The target is ribosome-binding factor A, from a marine metagenome.

Target sequence: MIKQSLGMIFVRNETKIPNLETNNITVTEVKMSQDLKIAKAYVLPLGGKDADTIVNILKEFSFLIRRVLSKKITMKFLPKILFAKDESFEYAEKIENLIKQINK

Starting minibinder: PSPAERRAARRRRQRIIGILRPFVAHMTRQIAGTSEKLARARGAGSPEYLVSATRGLIRQFERFRSRALEAIAQLRAQN

Backbone model:
């Protein structure tokens, strides 16, 4: 629900964040807190952009993103939206190193 | 090798498989999520360079998953 709505908002550039094109940012995962009050969205920029910089911009403008999201979701209890960089490539690097050591 | 050494090697291989399996699961989720983005991007008429980059990301995740699955298969063959 939230992941799907954020994904569409990003693809369509609906956030209106200054100097940021969200259509080249992938929302790879959304993790909900146990009480469902917090949604942590993991993002992966395409095209080699600095993920830390992108995450900081998204954090700074999270109020705009949440406002756009609230218009798409009819539920009255919209969670707080947190952003983090997706670390799948860093994870893969660690696994690749482990695999190389298996073959020694 | 001694029986004790064979048991230790088997436990090491099983421990490594236990590390690789969560990674395979993670890559599977990333492939699924990125495929959903690809479908959205195509439906929204996104520029071809973004569609192509998204396909490339899926292929990268698929390669990572495939190498981990091959490693698991190799370790199981030694058990």
């Amino acid at each position: 629900m939230i992941k799907q709505s954020l994904g569409m908002i990003f693809v369509r550039n609906e956030t209106k964040i200054p100097n940021l094109e969200t259509n080249n940012i992938t929302v790879t995962e959304v993790k909900m807190s146990q009480d469902l009050k917090i949604a942590k969205a993991y993002v992966l920029p395409l095209g080699g952009k600095d993920a830390d910089t992108i995450v900081n911009i998204l954090k700074e403008f999270s109020f705009l993103i949440r406002r756009v999201l609230s218009k798409k979701i009819t539920m009255k209890f919209l969670p707080k939206i947190l952003f983090a960089k997706d670390e799948s490539f860093e994870y893969a690097e660690k696994i690749e190193n482990l695999i190389k050591q298996i073959n020694k | 090798p001694s029986p004790a050494e064979r048991r230790a090697a088997r436990r090491r291989r099983q421990r490594i498989i236990g590390i690789l399996r969560p990674f395979v699961a993670h890559m599977t989720r990333q492939i699924a999520g990125t495929s959903e983005k690809l479908a959205r991007a195509r439906g929204a008429g996104s520029p071809e360079y973004l569609v192509s980059a998204t396909r490339g990301l899926i292929r990268q995740f698929e390669r990572f998953r495939s190498r981990a699955l091959e490693a698991i298969a190799q370790l199981r063959a030694q058990n």

All structures and changes in binding described here are computed predictions, not laboratory measurements.

With arginine in place of the binder's Gln30 and methionine in place of Leu50, the first design scores far below the starting sequence, which remains the reference. Arg30 gains a salt bridge to the target's Asp86 and a hydrogen bond to Ser88, but Met50 loses the leucine's packing against target Asn23 and Asn24. The binder shifts, and its Lys37 gives up hydrogen bonds to the target's backbone, possibly a greater cost than the new bonds repay.

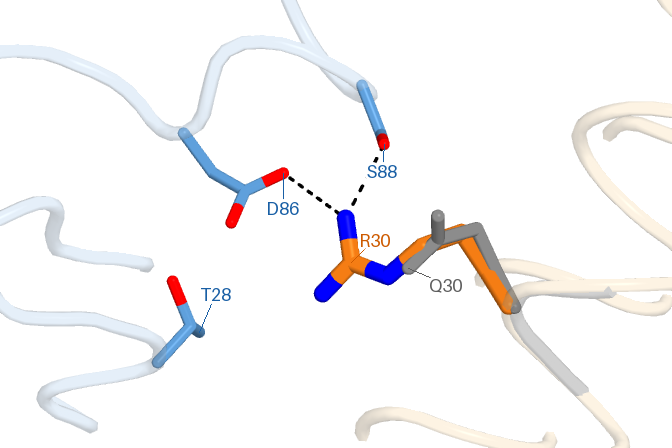
Arginine in place of Gln30 near target Thr28, Asp86 and Ser88, with the old binder laid onto the new pose (old side chain gray, new orange, target residues blue). Here and below, any dashes link polar atoms that lie close in one sampled model; only those that persist from model to model count as bonds in the text.

Leucine in place of Ile19 and tyrosine in place of Arg40, both in the binder's first helix, leave predicted binding essentially unchanged, and the reference stands. Leu19 meets the target's Leu98 as isoleucine does. Tyr40 covers only Met8 of the target patch formed by Gln4, Gly7 and Met8, but binder Glu36 picks up a hydrogen bond to Gln4, perhaps compensating.

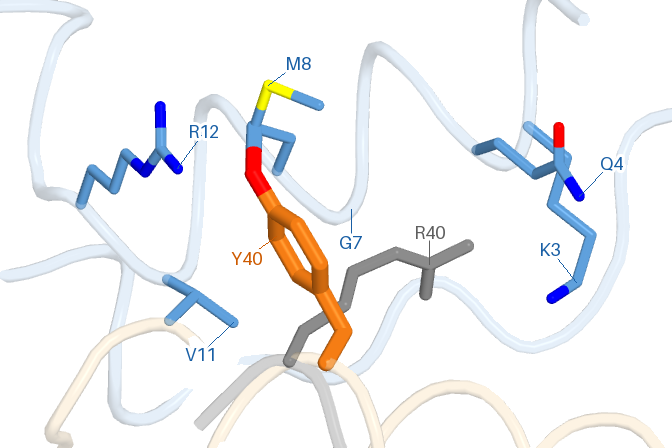
Tyrosine in place of Arg40, with target Gln4, Gly7 and Met8.

A design with glutamate in place of the binder's Arg29 and valine in place of Gln60 comes out behind in the prediction. Glu29 makes no lasting contact and may be repelled by the target's own Glu29. Val60 trades target Phe89 for Leu44. Again the binder shifts, and its Lys37 loses its bonds to the target's backbone.

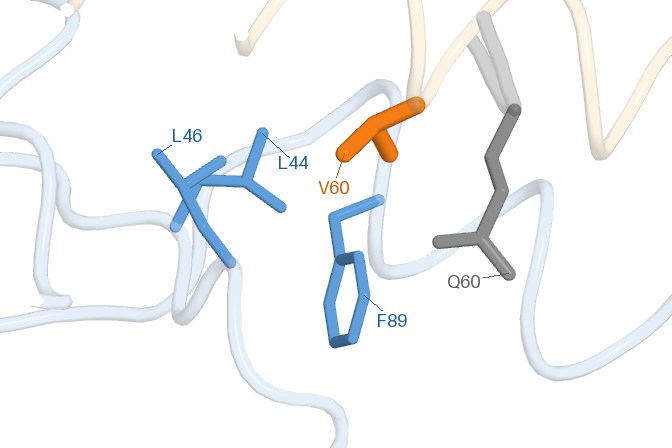
Valine in place of Gln60, with target Leu44, Leu46 and Phe89.

Tyrosine in place of Arg40, now with methionine in place of Leu57 in the second helix, is predicted to be harmless, though neither is kept. This time the tyrosine spans the same target residues as arginine. Met57 retains only Leu44 of the target's hydrophobic cluster of Leu44, Leu46 and Phe89, apparently a tolerable reduction.

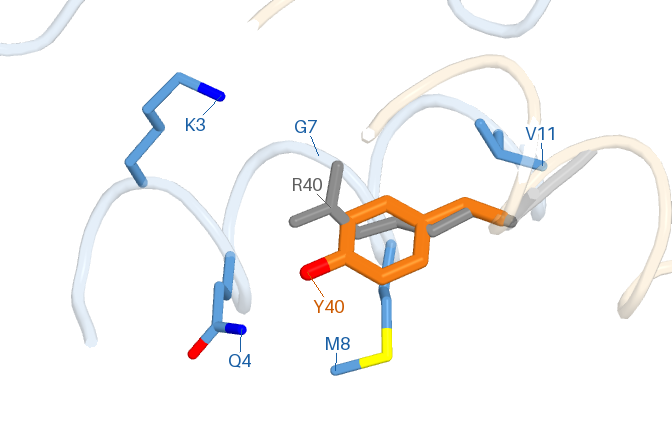
Tyrosine in place of Arg40, with target Lys3, Gln4, Gly7, Met8 and Val11.

Putting tyrosine in place of Leu20 and leucine in place of Ala41 makes little predicted difference, so the reference stays. Tyr20 reaches beyond the target's Ile95 to Ile99, and Leu41 meets target Val11. Binder Ala71 and Lys37 lose those same two partners, so the larger side chains seem mostly to redistribute the packing.

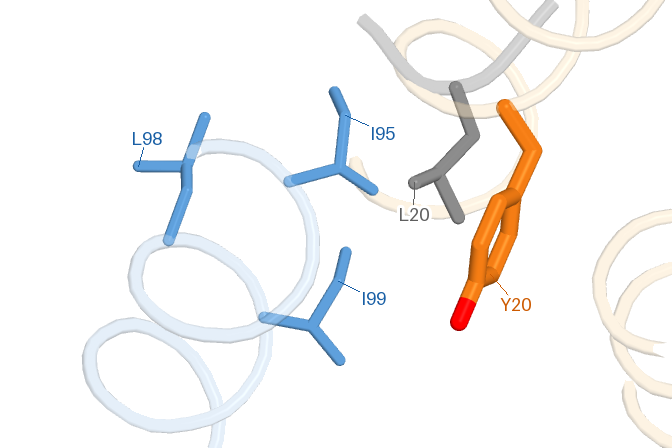
Tyrosine in place of Leu20, with target Ile95, Leu98 and Ile99.

Arginine in place of Gln30, combined with histidine in place of Arg40, gives a predicted loss. Arg30 bonds to the target's Glu29 and Ser88, but the shorter His40 loses steady contact with the target, and binder Lys37 drops its hydrogen bond to target Thr26. Both designs containing Arg30 fall behind, although neither tests it alone.

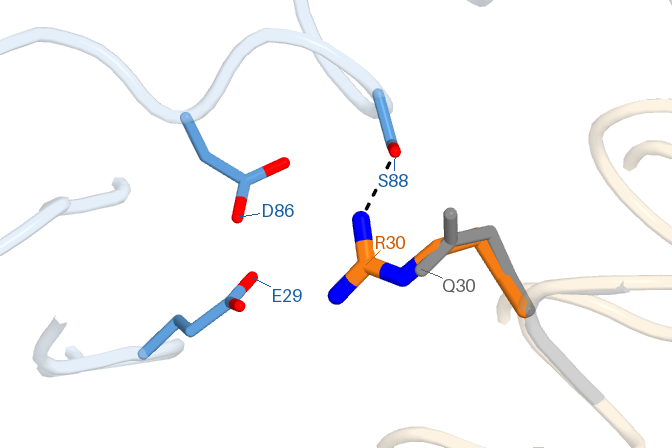
Arginine in place of Gln30 near target Glu29, Asp86 and Ser88, with the old binder laid onto the new pose.

With methionine in place of Leu50 and valine in place of Leu57, predicted binding is reduced. Met50 keeps the target's Asn23 but not Asn24, while Val57 only grazes target Leu44, Leu46 and Phe89. Since the longer methionine is tolerated at position 57, valine may simply lack the reach.

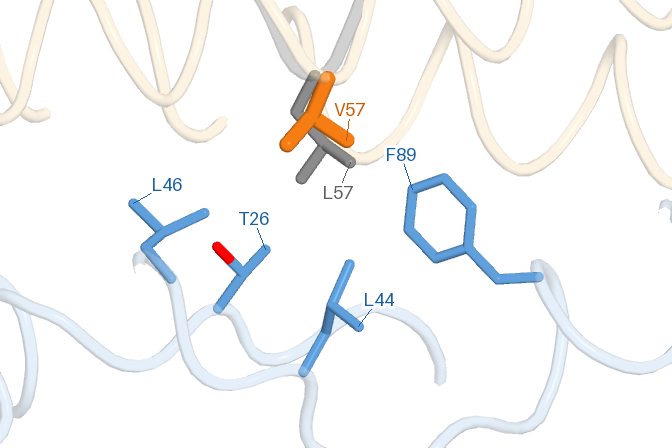
Valine in place of Leu57, with target Thr26, Leu44, Leu46 and Phe89.

Serine in place of Phe23 and valine in place of Phe64 bring a large predicted loss. In the reference, Phe23 lies against the target's Tyr91, Ala92 and Ile95, and Phe64 against Phe89 and Ala92. Without the rings the binder cannot be placed reliably. Together they probably form a hydrophobic anchor, but their separate shares are unknown.

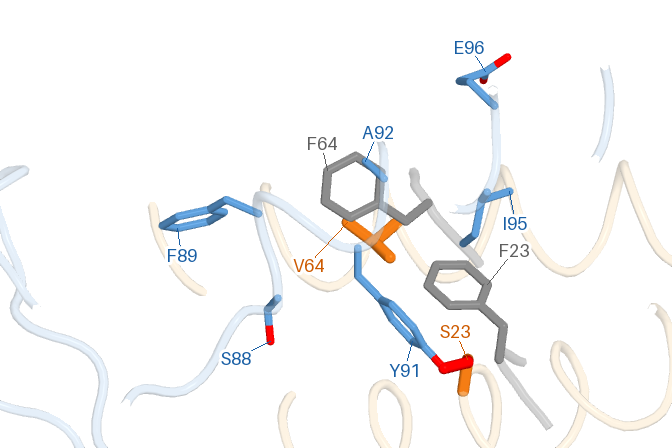
Serine in place of Phe23 and valine in place of Phe64, with target Phe89, Tyr91, Ala92 and Ile95.

The combination of methionine in place of the binder's Arg29 and glutamine in place of Glu36 scores below the reference. Met29 rests against the target's Glu29, but neutral Gln36 cannot keep the salt bridge to target Lys3. Binder Lys37 also loses its bond to the backbone of target Asn23. These polar losses plausibly outweigh the added packing.

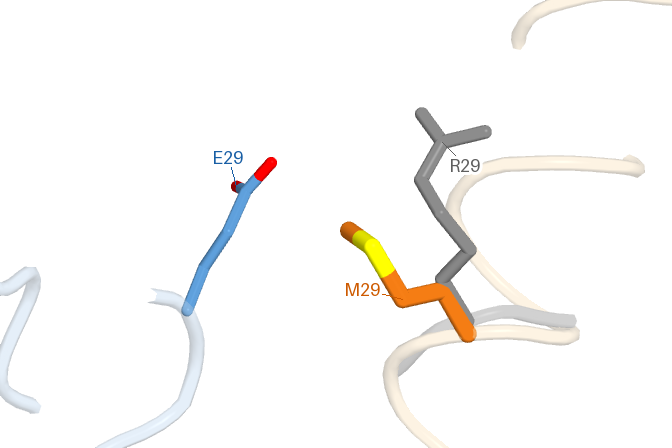
Methionine in place of the binder's Arg29, with target Glu29.

A design with isoleucine in place of Leu50 and valine in place of Ile58 comes out ahead in the prediction and becomes the reference. Ile50 lies against the target's Asn23 and Asn24 just as leucine does, and position 58 has no lasting target contact in either form. The contacts do not explain the gain.

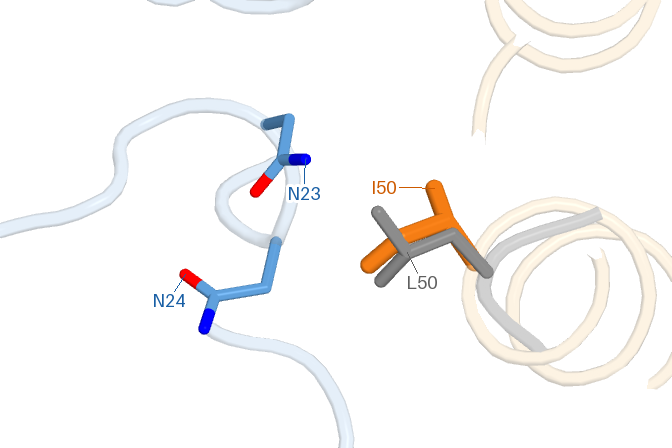
Isoleucine in place of Leu50, with target Asn23 and Asn24.

Arginine in place of Lys37 and threonine in place of Phe61 are together predicted to be very harmful. Lysine donates hydrogen bonds to the target's Thr26 and to the backbone of Asn23 and Ile25, whereas arginine, despite its equal charge, keeps only the Asn23 bond. Thr61 largely vacates the ring's seat on target Leu44, Ser88 and Phe89. The salt bridge from binder Glu36 to target Lys3 also disappears. Either mutation could account for much of the loss.

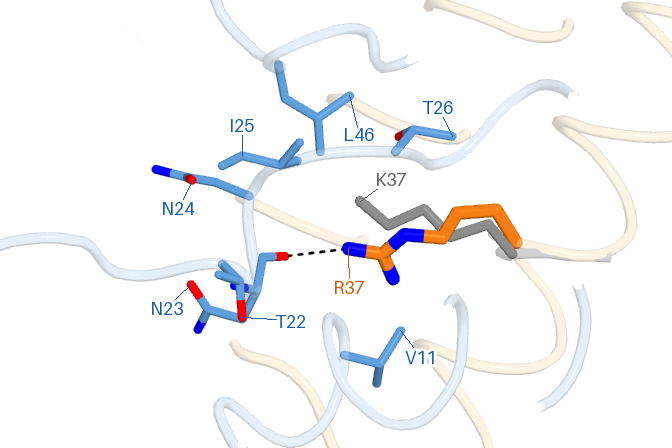
Arginine in place of Lys37, with target Val11, Asn23, Ile25 and Thr26.

With methionine in place of Arg40 and arginine in place of Tyr49, predicted binding is improved, and both are carried forward. Met40 covers the target's Gln4, Gly7 and Met8 without holding a positive charge near target Lys3. Arg49 forms a salt bridge to target Glu21, where tyrosine has no steady partner. Both may help, but charge removal is not sufficient in every design, given the results with tyrosine and histidine at position 40.

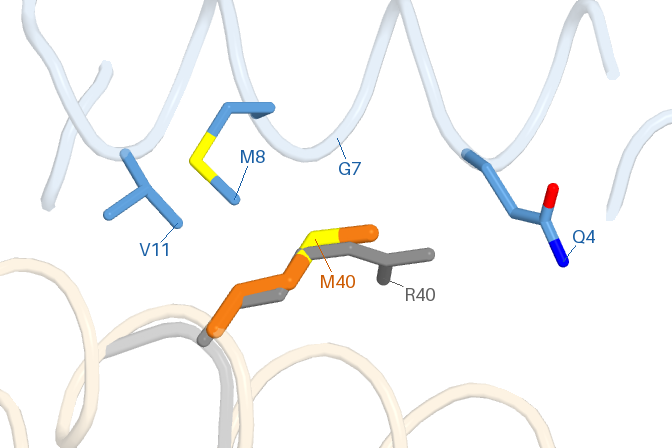
Methionine in place of Arg40, with target Gln4, Gly7, Met8 and Val11.

Leucine in place of Gly33, together with leucine in place of Gln60, scores below this new reference. Leu33 adds packing on the target's Lys3 and Thr28. Leu60 keeps target Phe89, but binder Phe64 loses that ring and meets target Glu96. Crowding is a possible cause, though the contacts do not establish it.

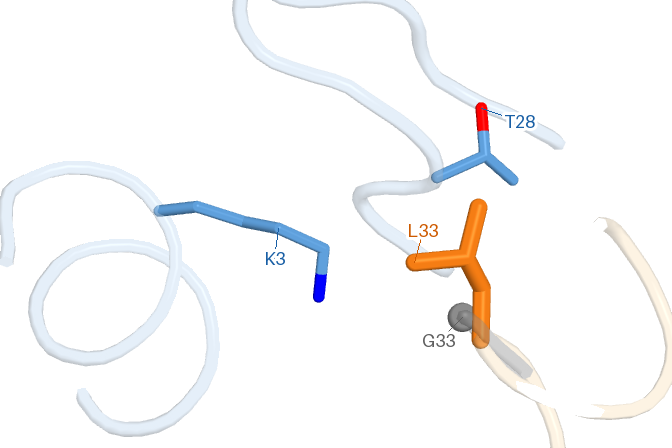
Leucine in place of Gly33, with target Lys3 and Thr28.

Histidine in place of Phe64 and tyrosine in place of Arg67 leave predicted binding about level and are not adopted. His64 preserves ring packing on the target's Phe89 and Ala92 and adds a hydrogen bond to Glu96. Tyr67 exchanges the arginine's salt bridge for packing on target Glu96 and Ile99. The gains and losses appear to balance.

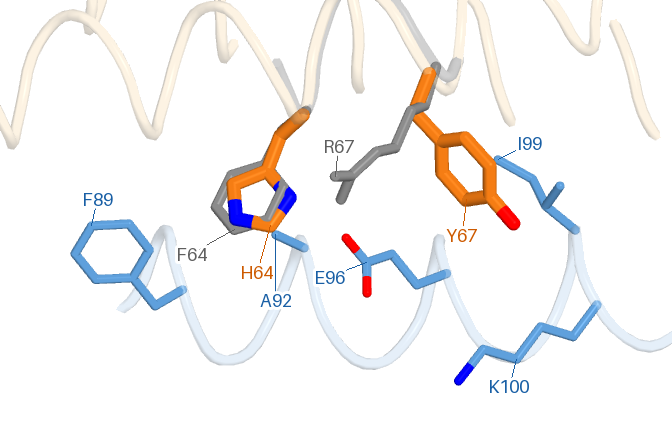
Histidine in place of Phe64 and tyrosine in place of Arg67, with target Phe89, Ala92, Glu96 and Ile99.

Alanine in place of Gly33 and glutamine in place of Glu62 give a predicted gain, making this design the reference. Ala33 settles on the target's Thr28, and binder Gln30 now hydrogen-bonds to target Asp86 and Ser88, although binder Arg29 loses a salt bridge to target Glu29. Alanine may fill a small gap while steadying the helix. Gln62 has no lasting target contact, but an indirect contribution remains possible.

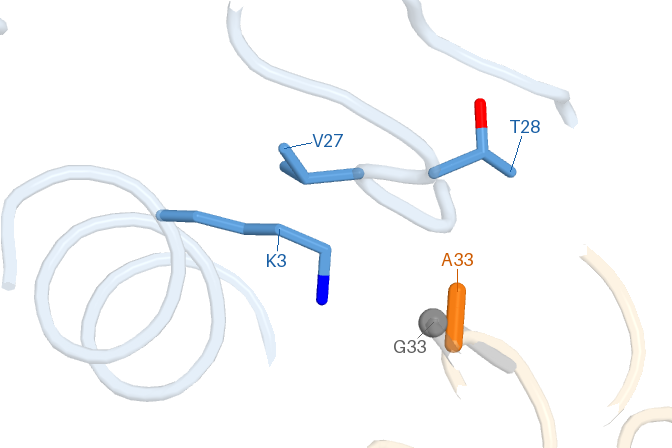
Alanine in place of Gly33, with target Lys3, Val27 and Thr28.

A design with tyrosine in place of Leu20 and alanine in place of Gln60 scores level with the reference and is set aside. Tyr20 again adds the target's Ile99, and even Ala60 reaches target Phe89. New packing on target Ile102 may offset the lost salt bridge between binder Arg67 and target Glu96.

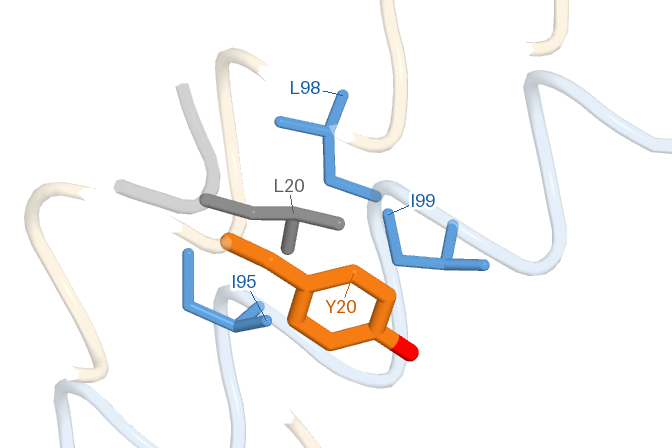
Tyrosine in place of Leu20, with target Ile95, Leu98 and Ile99.

The best design overall carries Ala33, Met40, Arg49, Ile50, Val58 and Gln62. It scores far above the starting sequence, with a confidently modelled interface.

Final minibinder: PSPAERRAARRRRQRIIGILRPFVAHMTRQIAATSEKLAMARGAGSPERIVSATRGLVRQFQRFRSRALEAIAQLRAQN

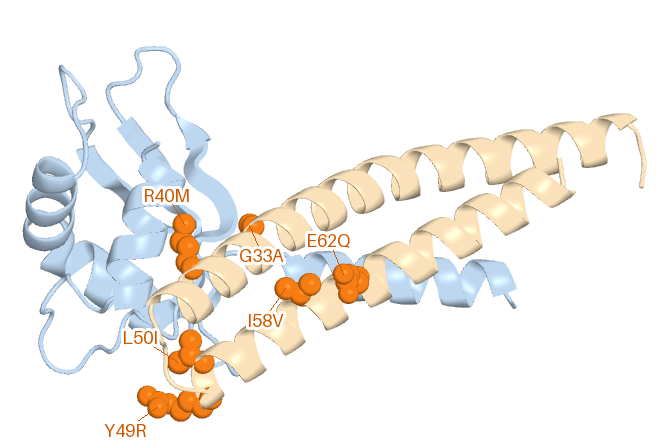
The final complex, with the target pale blue, the binder pale orange and side chains that differ from the start as orange spheres.

The predictions favor a hydrophobic core with rings at binder positions 23, 61 and 64, gathered around the target's Phe89, Tyr91 and Ala92. Histidine can serve at 64, at least alongside Tyr67. Position 57 suits leucine or methionine, long enough to reach target Leu44, while binder Ile16, Ile19, Leu20, Ala71 and Leu75 cover the target's helix from Ile95 to Ile102.

Among the binder's polar residues, the predictions favor Lys37 against the target's Asn23, Ile25 and Thr26, Glu36 opposite Lys3, and Gln30 beside Asp86 and Ser88. The preferred packing residues on the binder are a small alanine at 33, methionine at 40 and isoleucine at 50. Arg49 arrives with a predicted gain, but its salt bridge is not seen in the final model.

Because mutations come in pairs, the warnings are provisional. The predictions argue against shrinking the core to serine, threonine or valine, disturbing the bonds of Lys37, and placing arginine at 30, leucine at 33 or methionine at 50. An added salt bridge or a bulkier side chain often brings no predicted benefit when existing contacts are lost in exchange.